A tryptophan on one of the target's helices is the landmark of this site. Other aromatic side chains lie nearby on the strands, and an acidic stretch runs along one side. The target is a SEC-C motif protein from Hyphomicrobiales, possibly just one domain of it, and the binder is a helical minibinder of 63 residues. All structures and binding effects here are computed, and none has been measured.

Target sequence: MNCVCGSGKTYDDCCGPLLARTRSAASPEALMRSRYAAYALKDFDYIVETTDPERRDLFDHDVNRAWMEESDFLELRVLGSSEKGSRGTVEFIARFRRGGGPEQSHHERSQFRKARGRWYFSEGEAVD

Starting binder: KFKPSFRQGYLLSIFKEGKGGEAARAIISFLREKIKNAKSERQKKHYEDVLEFFIEKDKKRRQ

Structure prediction before any mutation:
Amino acid sequence: MNCVCGSGKTYDDCCGPLLARTRSAASPEALMRSRYAAYALKDFDYIVETTDPERRDLFDHDVNRAWMEESDFLELRVLGSSEKGSRGTVEFIARFRRGGGPEQSHHERSQFRKARGRWYFSEGEAVD
Amino acid sequence: KFKPSFRQGYLLSIFKEGKGGEAARAIISFLREKIKNAKSERQKKHYEDVLEFFIEKDKKRRQ
């Protein structure tokens, strides 16, 4: 079965090793894809672990756990990514649905930071 | 200026699915409690930014 992250690869060949914590993401894009898969598979700890340690106090556990548990994450389209030194950016469109509600689409440019050899999600910003 | 990210998707979804002002009032009330109970100035500022966004979004809805 193809990974929900939209890479075109199977889960085992794409996000599986990352969610199993046997490998770390090699790029901002790989991390973004794995975090989307973690949302879809309800792995909340993975989201916390891959959030920039210096910004974790801004991550609301209650809201984001409810988000993850109550939603279906339907599709991820990565529009582009870049990497310069210890900083990275990924632009994407995510499709999701909360409960039985209407499908929604979110277009975002996310910032990533590499620290001590690992990529972390730092923050995101909606694109109009 | 604060722009919601994917992590605010839950609140954005509730706001969009809501009927009239009920969802908006619930979200604003929730954010005010988060501000009241914030554990640091940084966390408080974050919730204040999110709150301001939803207050403005609610104002536009009412016009």

In the starting model, the binder's first helix lays F6 and Y10 against that tryptophan, target W67, while binder S13 and E17 reach toward target Q104 and R98. The second and third helices meet the target's acidic stretch around D57 and D60. Each trial makes its substitutions in the best design so far, which I call the template, and is compared with it.

Trial 1 is R7Q, and the binder carrying it shows a predicted gain in affinity over the template. The arginine, in the first helix, rests against target F59 and F121 without forming a salt bridge. Glutamine keeps that packing and adds a backbone hydrogen bond with target N64. A shorter, neutral side chain may simply seat the helix more comfortably. R7Q joins the template.

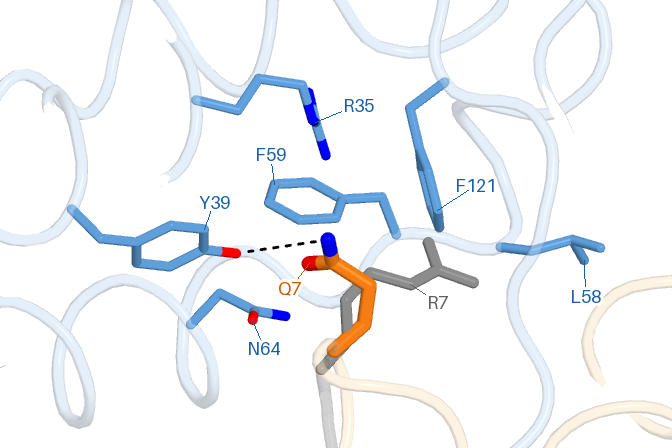
R7Q near target F59, N64 and F121, with the old side chain in gray, the new one in orange and target residues in blue. These views use one predicted model apiece and draw its polar contacts as dashes; the description keeps to bonds found in a majority of the models.

Trial 2 installs S13D and K34E, and the binder is expected to prove far inferior. In the template, S13 hydrogen bonds to target R98 and Q104, and K34 in the second helix forms salt bridges with target D60 and D62. The variant cannot be placed reliably on the target, so there are no new contacts to read. Putting glutamate beside those aspartates is an obvious suspect, but the substitutions are not tested separately. Neither is kept.

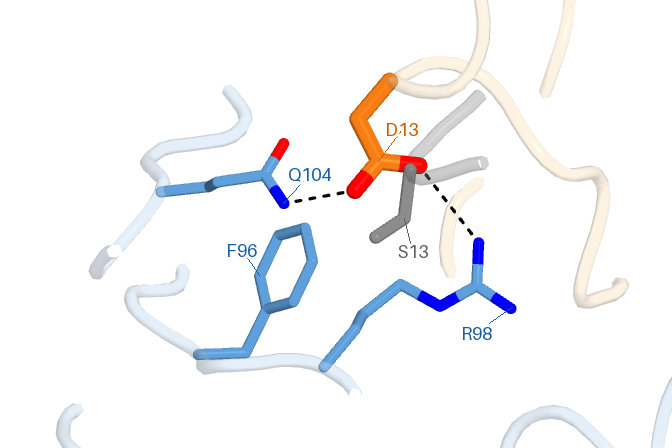
S13D with target F96, R98 and Q104.

Trial 3, the F2L and E17S pair, is neutral for predicted binding. Position 2, in the binder's opening loop, makes no lasting contact with either side chain. E17 has a salt bridge with target R98, a hydrogen bond to Q104 and contact with P102. Serine trades these for a hydrogen bond to R98, which suggests that a small polar group can stand in for the charge. The template is unchanged.

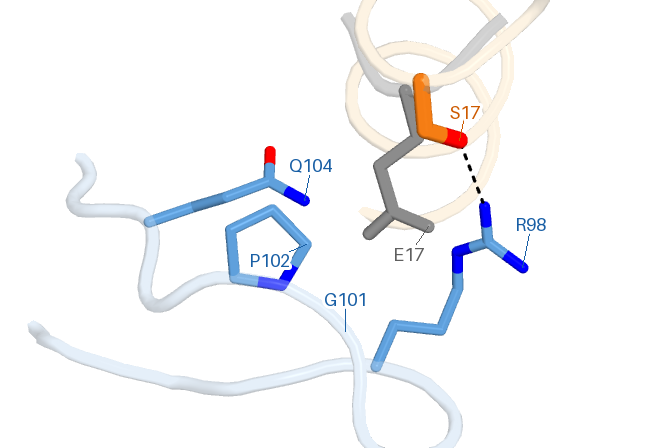
E17S with target R98, P102 and Q104.

In trial 4, S13N with H46W presumably makes the binder far inferior to the template. Asparagine touches target W67 and R98 but loses the serine's hydrogen bonds. In the third helix, tryptophan leans on target L58 just as histidine does. Binder Y10 also comes away from target A66 and W67, so the first helix may be sitting differently. Either substitution could be responsible, and both are dropped.

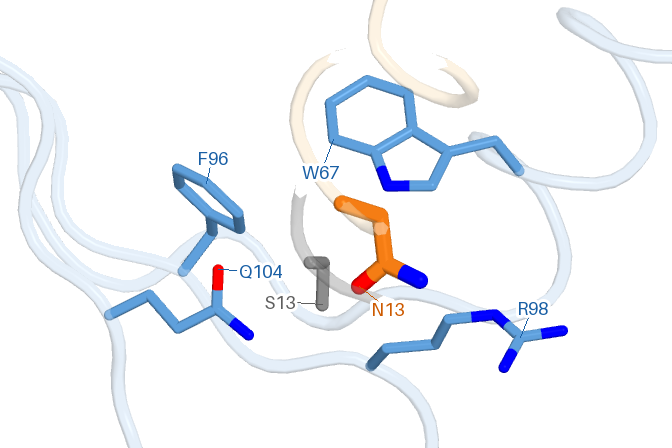
S13N with target W67, F96, R98 and Q104.

If F6L is made, as in trial 5, the binder is predicted to bind about equally well. F6 sits among target Y39, W67, F73, A94 and H106. Leucine retains W67 and H106, picks up F92, and preserves the backbone hydrogen bonds with H106 and E108. Apparently this pocket accepts a sizeable hydrophobic side chain without insisting on a ring. The template keeps F6.

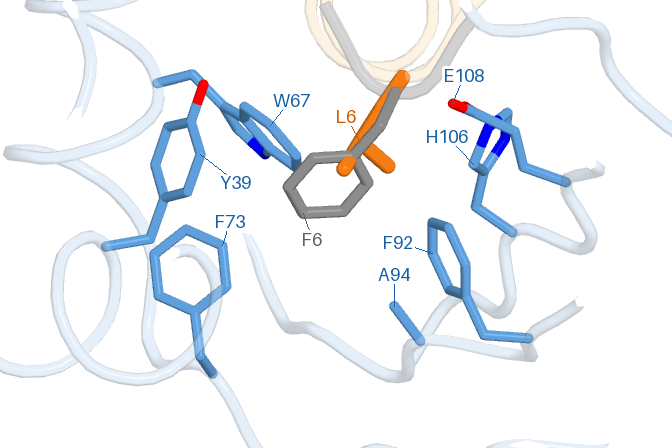
F6L among target Y39, W67, F73, F92 and H106.

Were the binder to take on E17M, which is trial 6, the predicted result would be a large loss of binding. Methionine only grazes target P102 and Q104, and the salt bridge with R98 is gone. Binder Y10 also loses its hydrogen bond to target E70. Since serine is tolerated in trial 3, the likely problem is the lack of a good polar partner for R98. E17 stays.

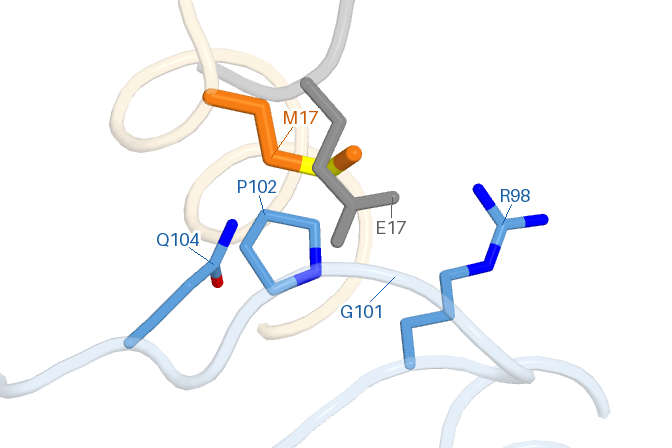
E17M with target R98, P102 and Q104.

Trial 7 is G9V, which shows a computed gain in affinity over the template. Glycine, in the first helix, hardly reaches target W67, whereas valine nestles against W67, F96 and H106. Binder L11 now meets target V63, although F6 gives up some of its packing. Filling a gap between aromatic rings is the likely benefit, and replacing glycine may also steady the helix. G9V is carried forward.

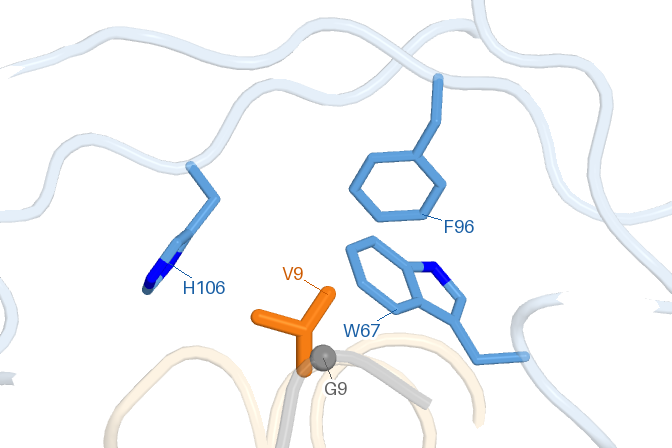
G9V with target W67, F96 and H106.

With V9F and S40L installed in trial 8, the binder is expected to prove inferior. Phenylalanine touches the same target residues as valine, plus S105. Leucine, in the loop before the third helix, lies against target D57, which serine only brushes. Meanwhile binder L11 loses target V63. The ring may be too bulky, or leucine may be a poor neighbor for aspartate, and this pair cannot tell us which. The template stands.

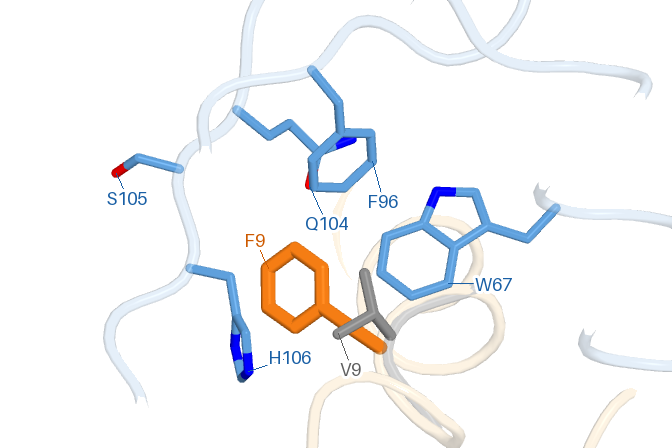
V9F with target W67, F96, S105 and H106.

Trial 9, R42N, badly hurts predicted binding. From the third helix, R42 forms a salt bridge with target D57, hydrogen bonds to the backbone of E54 and lies along L58. Asparagine is left just skimming D57 and L58. Arginine's reach and charge seem to be worth much more than any repulsion from nearby target R55, so R42 stays.

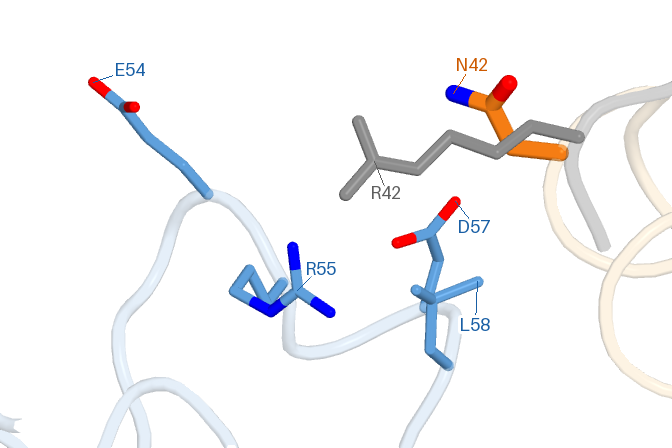
R42N with target E54, R55, D57 and L58.

In trial 10, S5N with Y10R presumably leaves the binder inferior to the template. In the opening loop, asparagine keeps the serine's contact with target G124 and adds a hydrogen bond to its backbone. Y10 spreads across target V63, A66, W67, E70 and R98, and hydrogen bonds to E70. Arginine retains much of this and forms a salt bridge with E70, but brings positive charge close to R98. That repulsion and the missing ring are plausible costs, though not isolated here. Neither substitution is adopted.

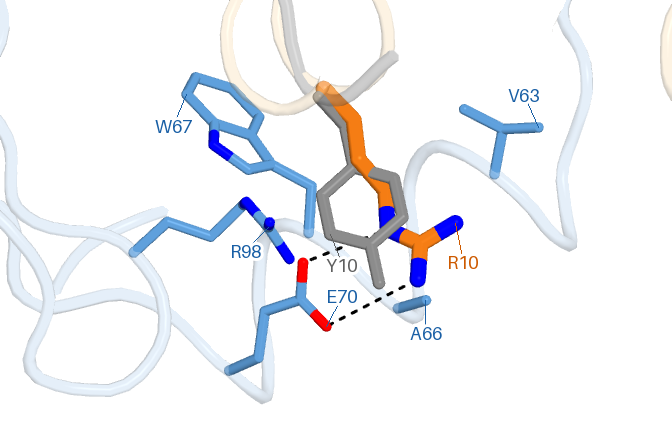
Y10R with target V63, A66, W67, E70 and R98.

If H46F is made, as in trial 11, the binder is predicted to bind worse. Both rings rest on target L58, so the local contacts do not explain the loss. Histidine's polarity may suit these acidic surroundings better, which would also fit the result with tryptophan in trial 4. The template retains H46.

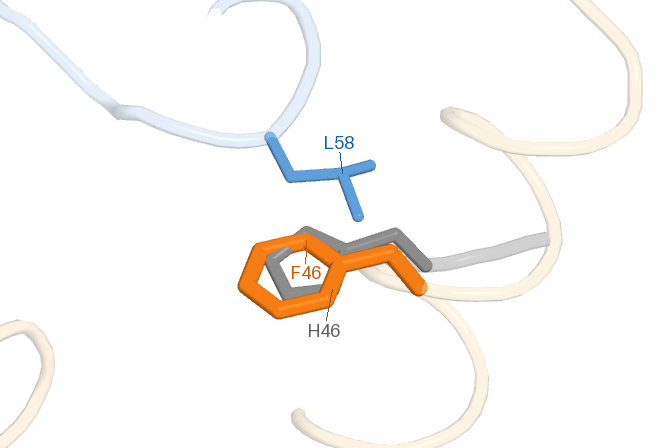
H46F beside target L58.

Were the binder to take on L11Q and F30M, in trial 12, the modelled result would be a large loss of binding. L11 from the first helix and F30 from the second both cover target V63. Glutamine still touches it but is polar, and methionine no longer holds any contact. Binder Q7 also slips off target F59. Weakening the hydrophobic cover over V63 is a reasonable explanation, though the blame cannot be divided. Both are discarded.

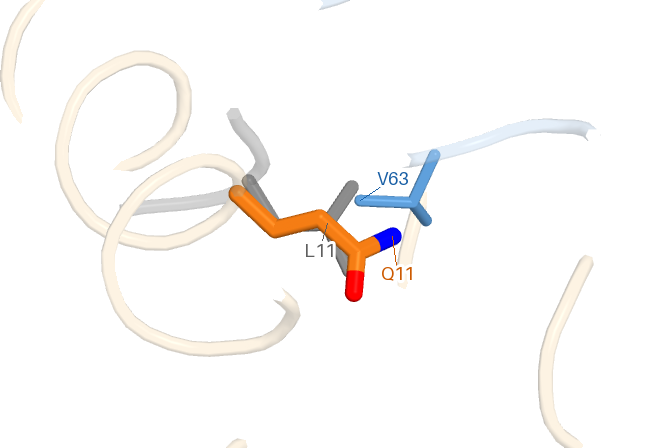
L11Q beside target V63.

Trial 13 repeats E17M, now on the template containing V9, and it shows a loss of predicted affinity, less severe than before. Methionine keeps the contact with target P102 but forfeits the salt bridge with R98 and the hydrogen bond to Q104. Seeing a loss on both templates strengthens the case for a polar side chain here, and E17 remains.

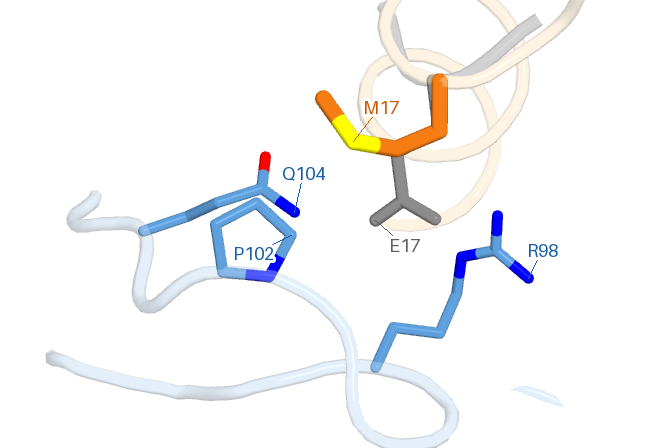
E17M with target R98, P102 and Q104.

With S5L and S13N installed in trial 14, the binder is expected to prove inferior. Leucine extends the serine's contact with target G124 to E108, E125 and A126. However, binder K3 loses its salt bridge with E125, and binder P4 loses its backbone hydrogen bond with A126. At position 13, asparagine still bonds to target Q104 but lets go of F96 and R98. Either the disturbed loop or those lost contacts could account for the result. The template is unchanged.

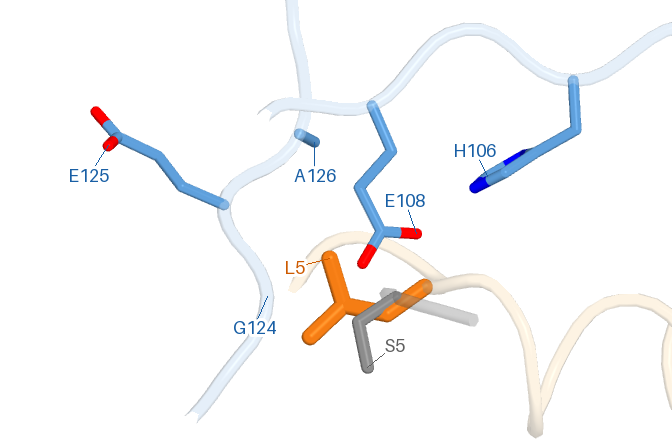
S5L with target E108, G124, E125 and A126.

Trial 15, Q8Y together with S13L, helps predicted binding. Q8 has no consistent partner, whereas tyrosine reaches target V63. Leucine gives up the serine's hydrogen bonds and fits against target W67, F96, R98 and Q104. Binder F6 regains target F73 and H106, and binder K3 moves its salt bridge from target E125 to D128. Burying more hydrophobic surface probably outweighs the lost hydrogen bonds, but the credit belongs to the pair. Both enter the template.

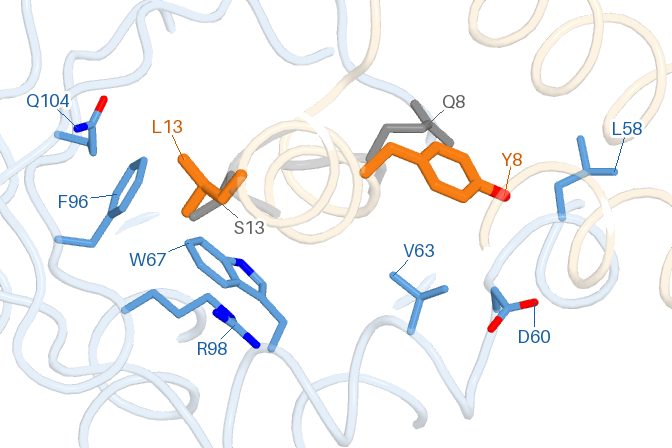
Q8Y and S13L with target V63, W67, F96, R98 and Q104.

In trial 16, S5N alone presumably leaves the binder on par with the template. Asparagine again stays against target G124 and adds a hydrogen bond to its backbone, perhaps gaining little because it must give up bonds to water. This points toward Y10R as the cause of the loss in trial 10, although the template has changed since. S5 stays.

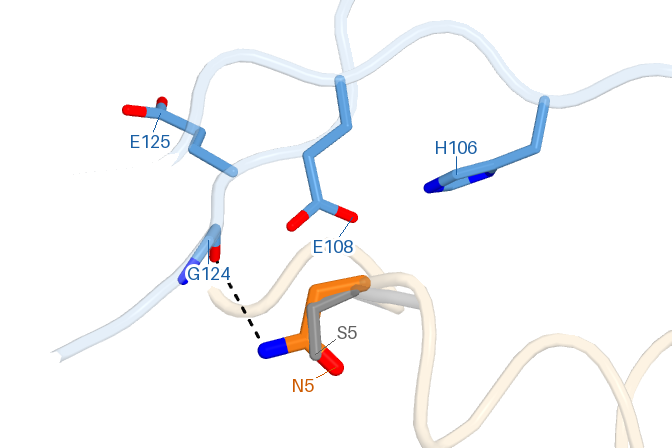
S5N with target E108, G124 and E125.

The best design overall is the one from trial 15, carrying R7Q, Q8Y, G9V and S13L. It is predicted to bind far better than the starting binder, and its interface is modelled with confidence.

Final binder: KFKPSFQYVYLLLIFKEGKGGEAARAIISFLREKIKNAKSERQKKHYEDVLEFFIEKDKKRRQ

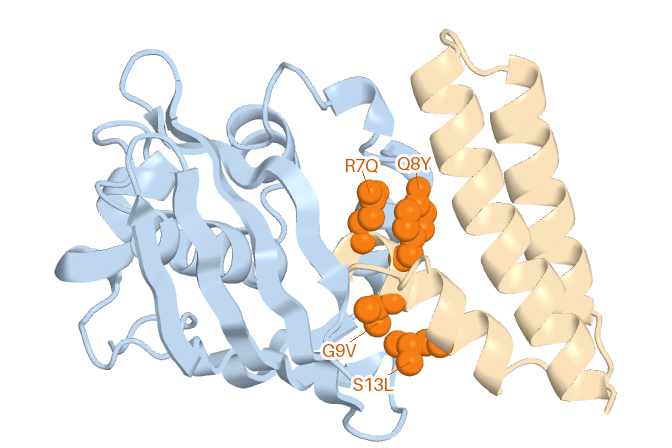
The final complex, with the target in pale blue, the binder in pale orange and the side chains that differ from the start as orange spheres.

For this target, the predictions favor a first helix that presents a hydrophobic face to target W67, F96 and H106. That means phenylalanine or leucine at binder position 6, valine rather than glycine at 9, and probably tyrosine at 10 and leucine at 13. Target V63 is best covered by hydrophobic side chains too, here binder Y8, L11 and F30, although these are only tested in paired substitutions.

Around that core, the predictions favor polar side chains matched to their partners. Glutamine does better than arginine at binder position 7, and position 17 wants glutamate or serine facing target R98. The target's acidic stretch is served by binder R42 at D57 and binder K34 at D60 and D62, with binder H46 beside target L58.

The substitutions to avoid are methionine at 17, asparagine at 42 and phenylalanine at 46, each predicted to weaken binding on its own. On the less direct evidence of pairs, I would also steer clear of an acid at 34, arginine at 10, asparagine or aspartate at 13, and a bulky ring at 9.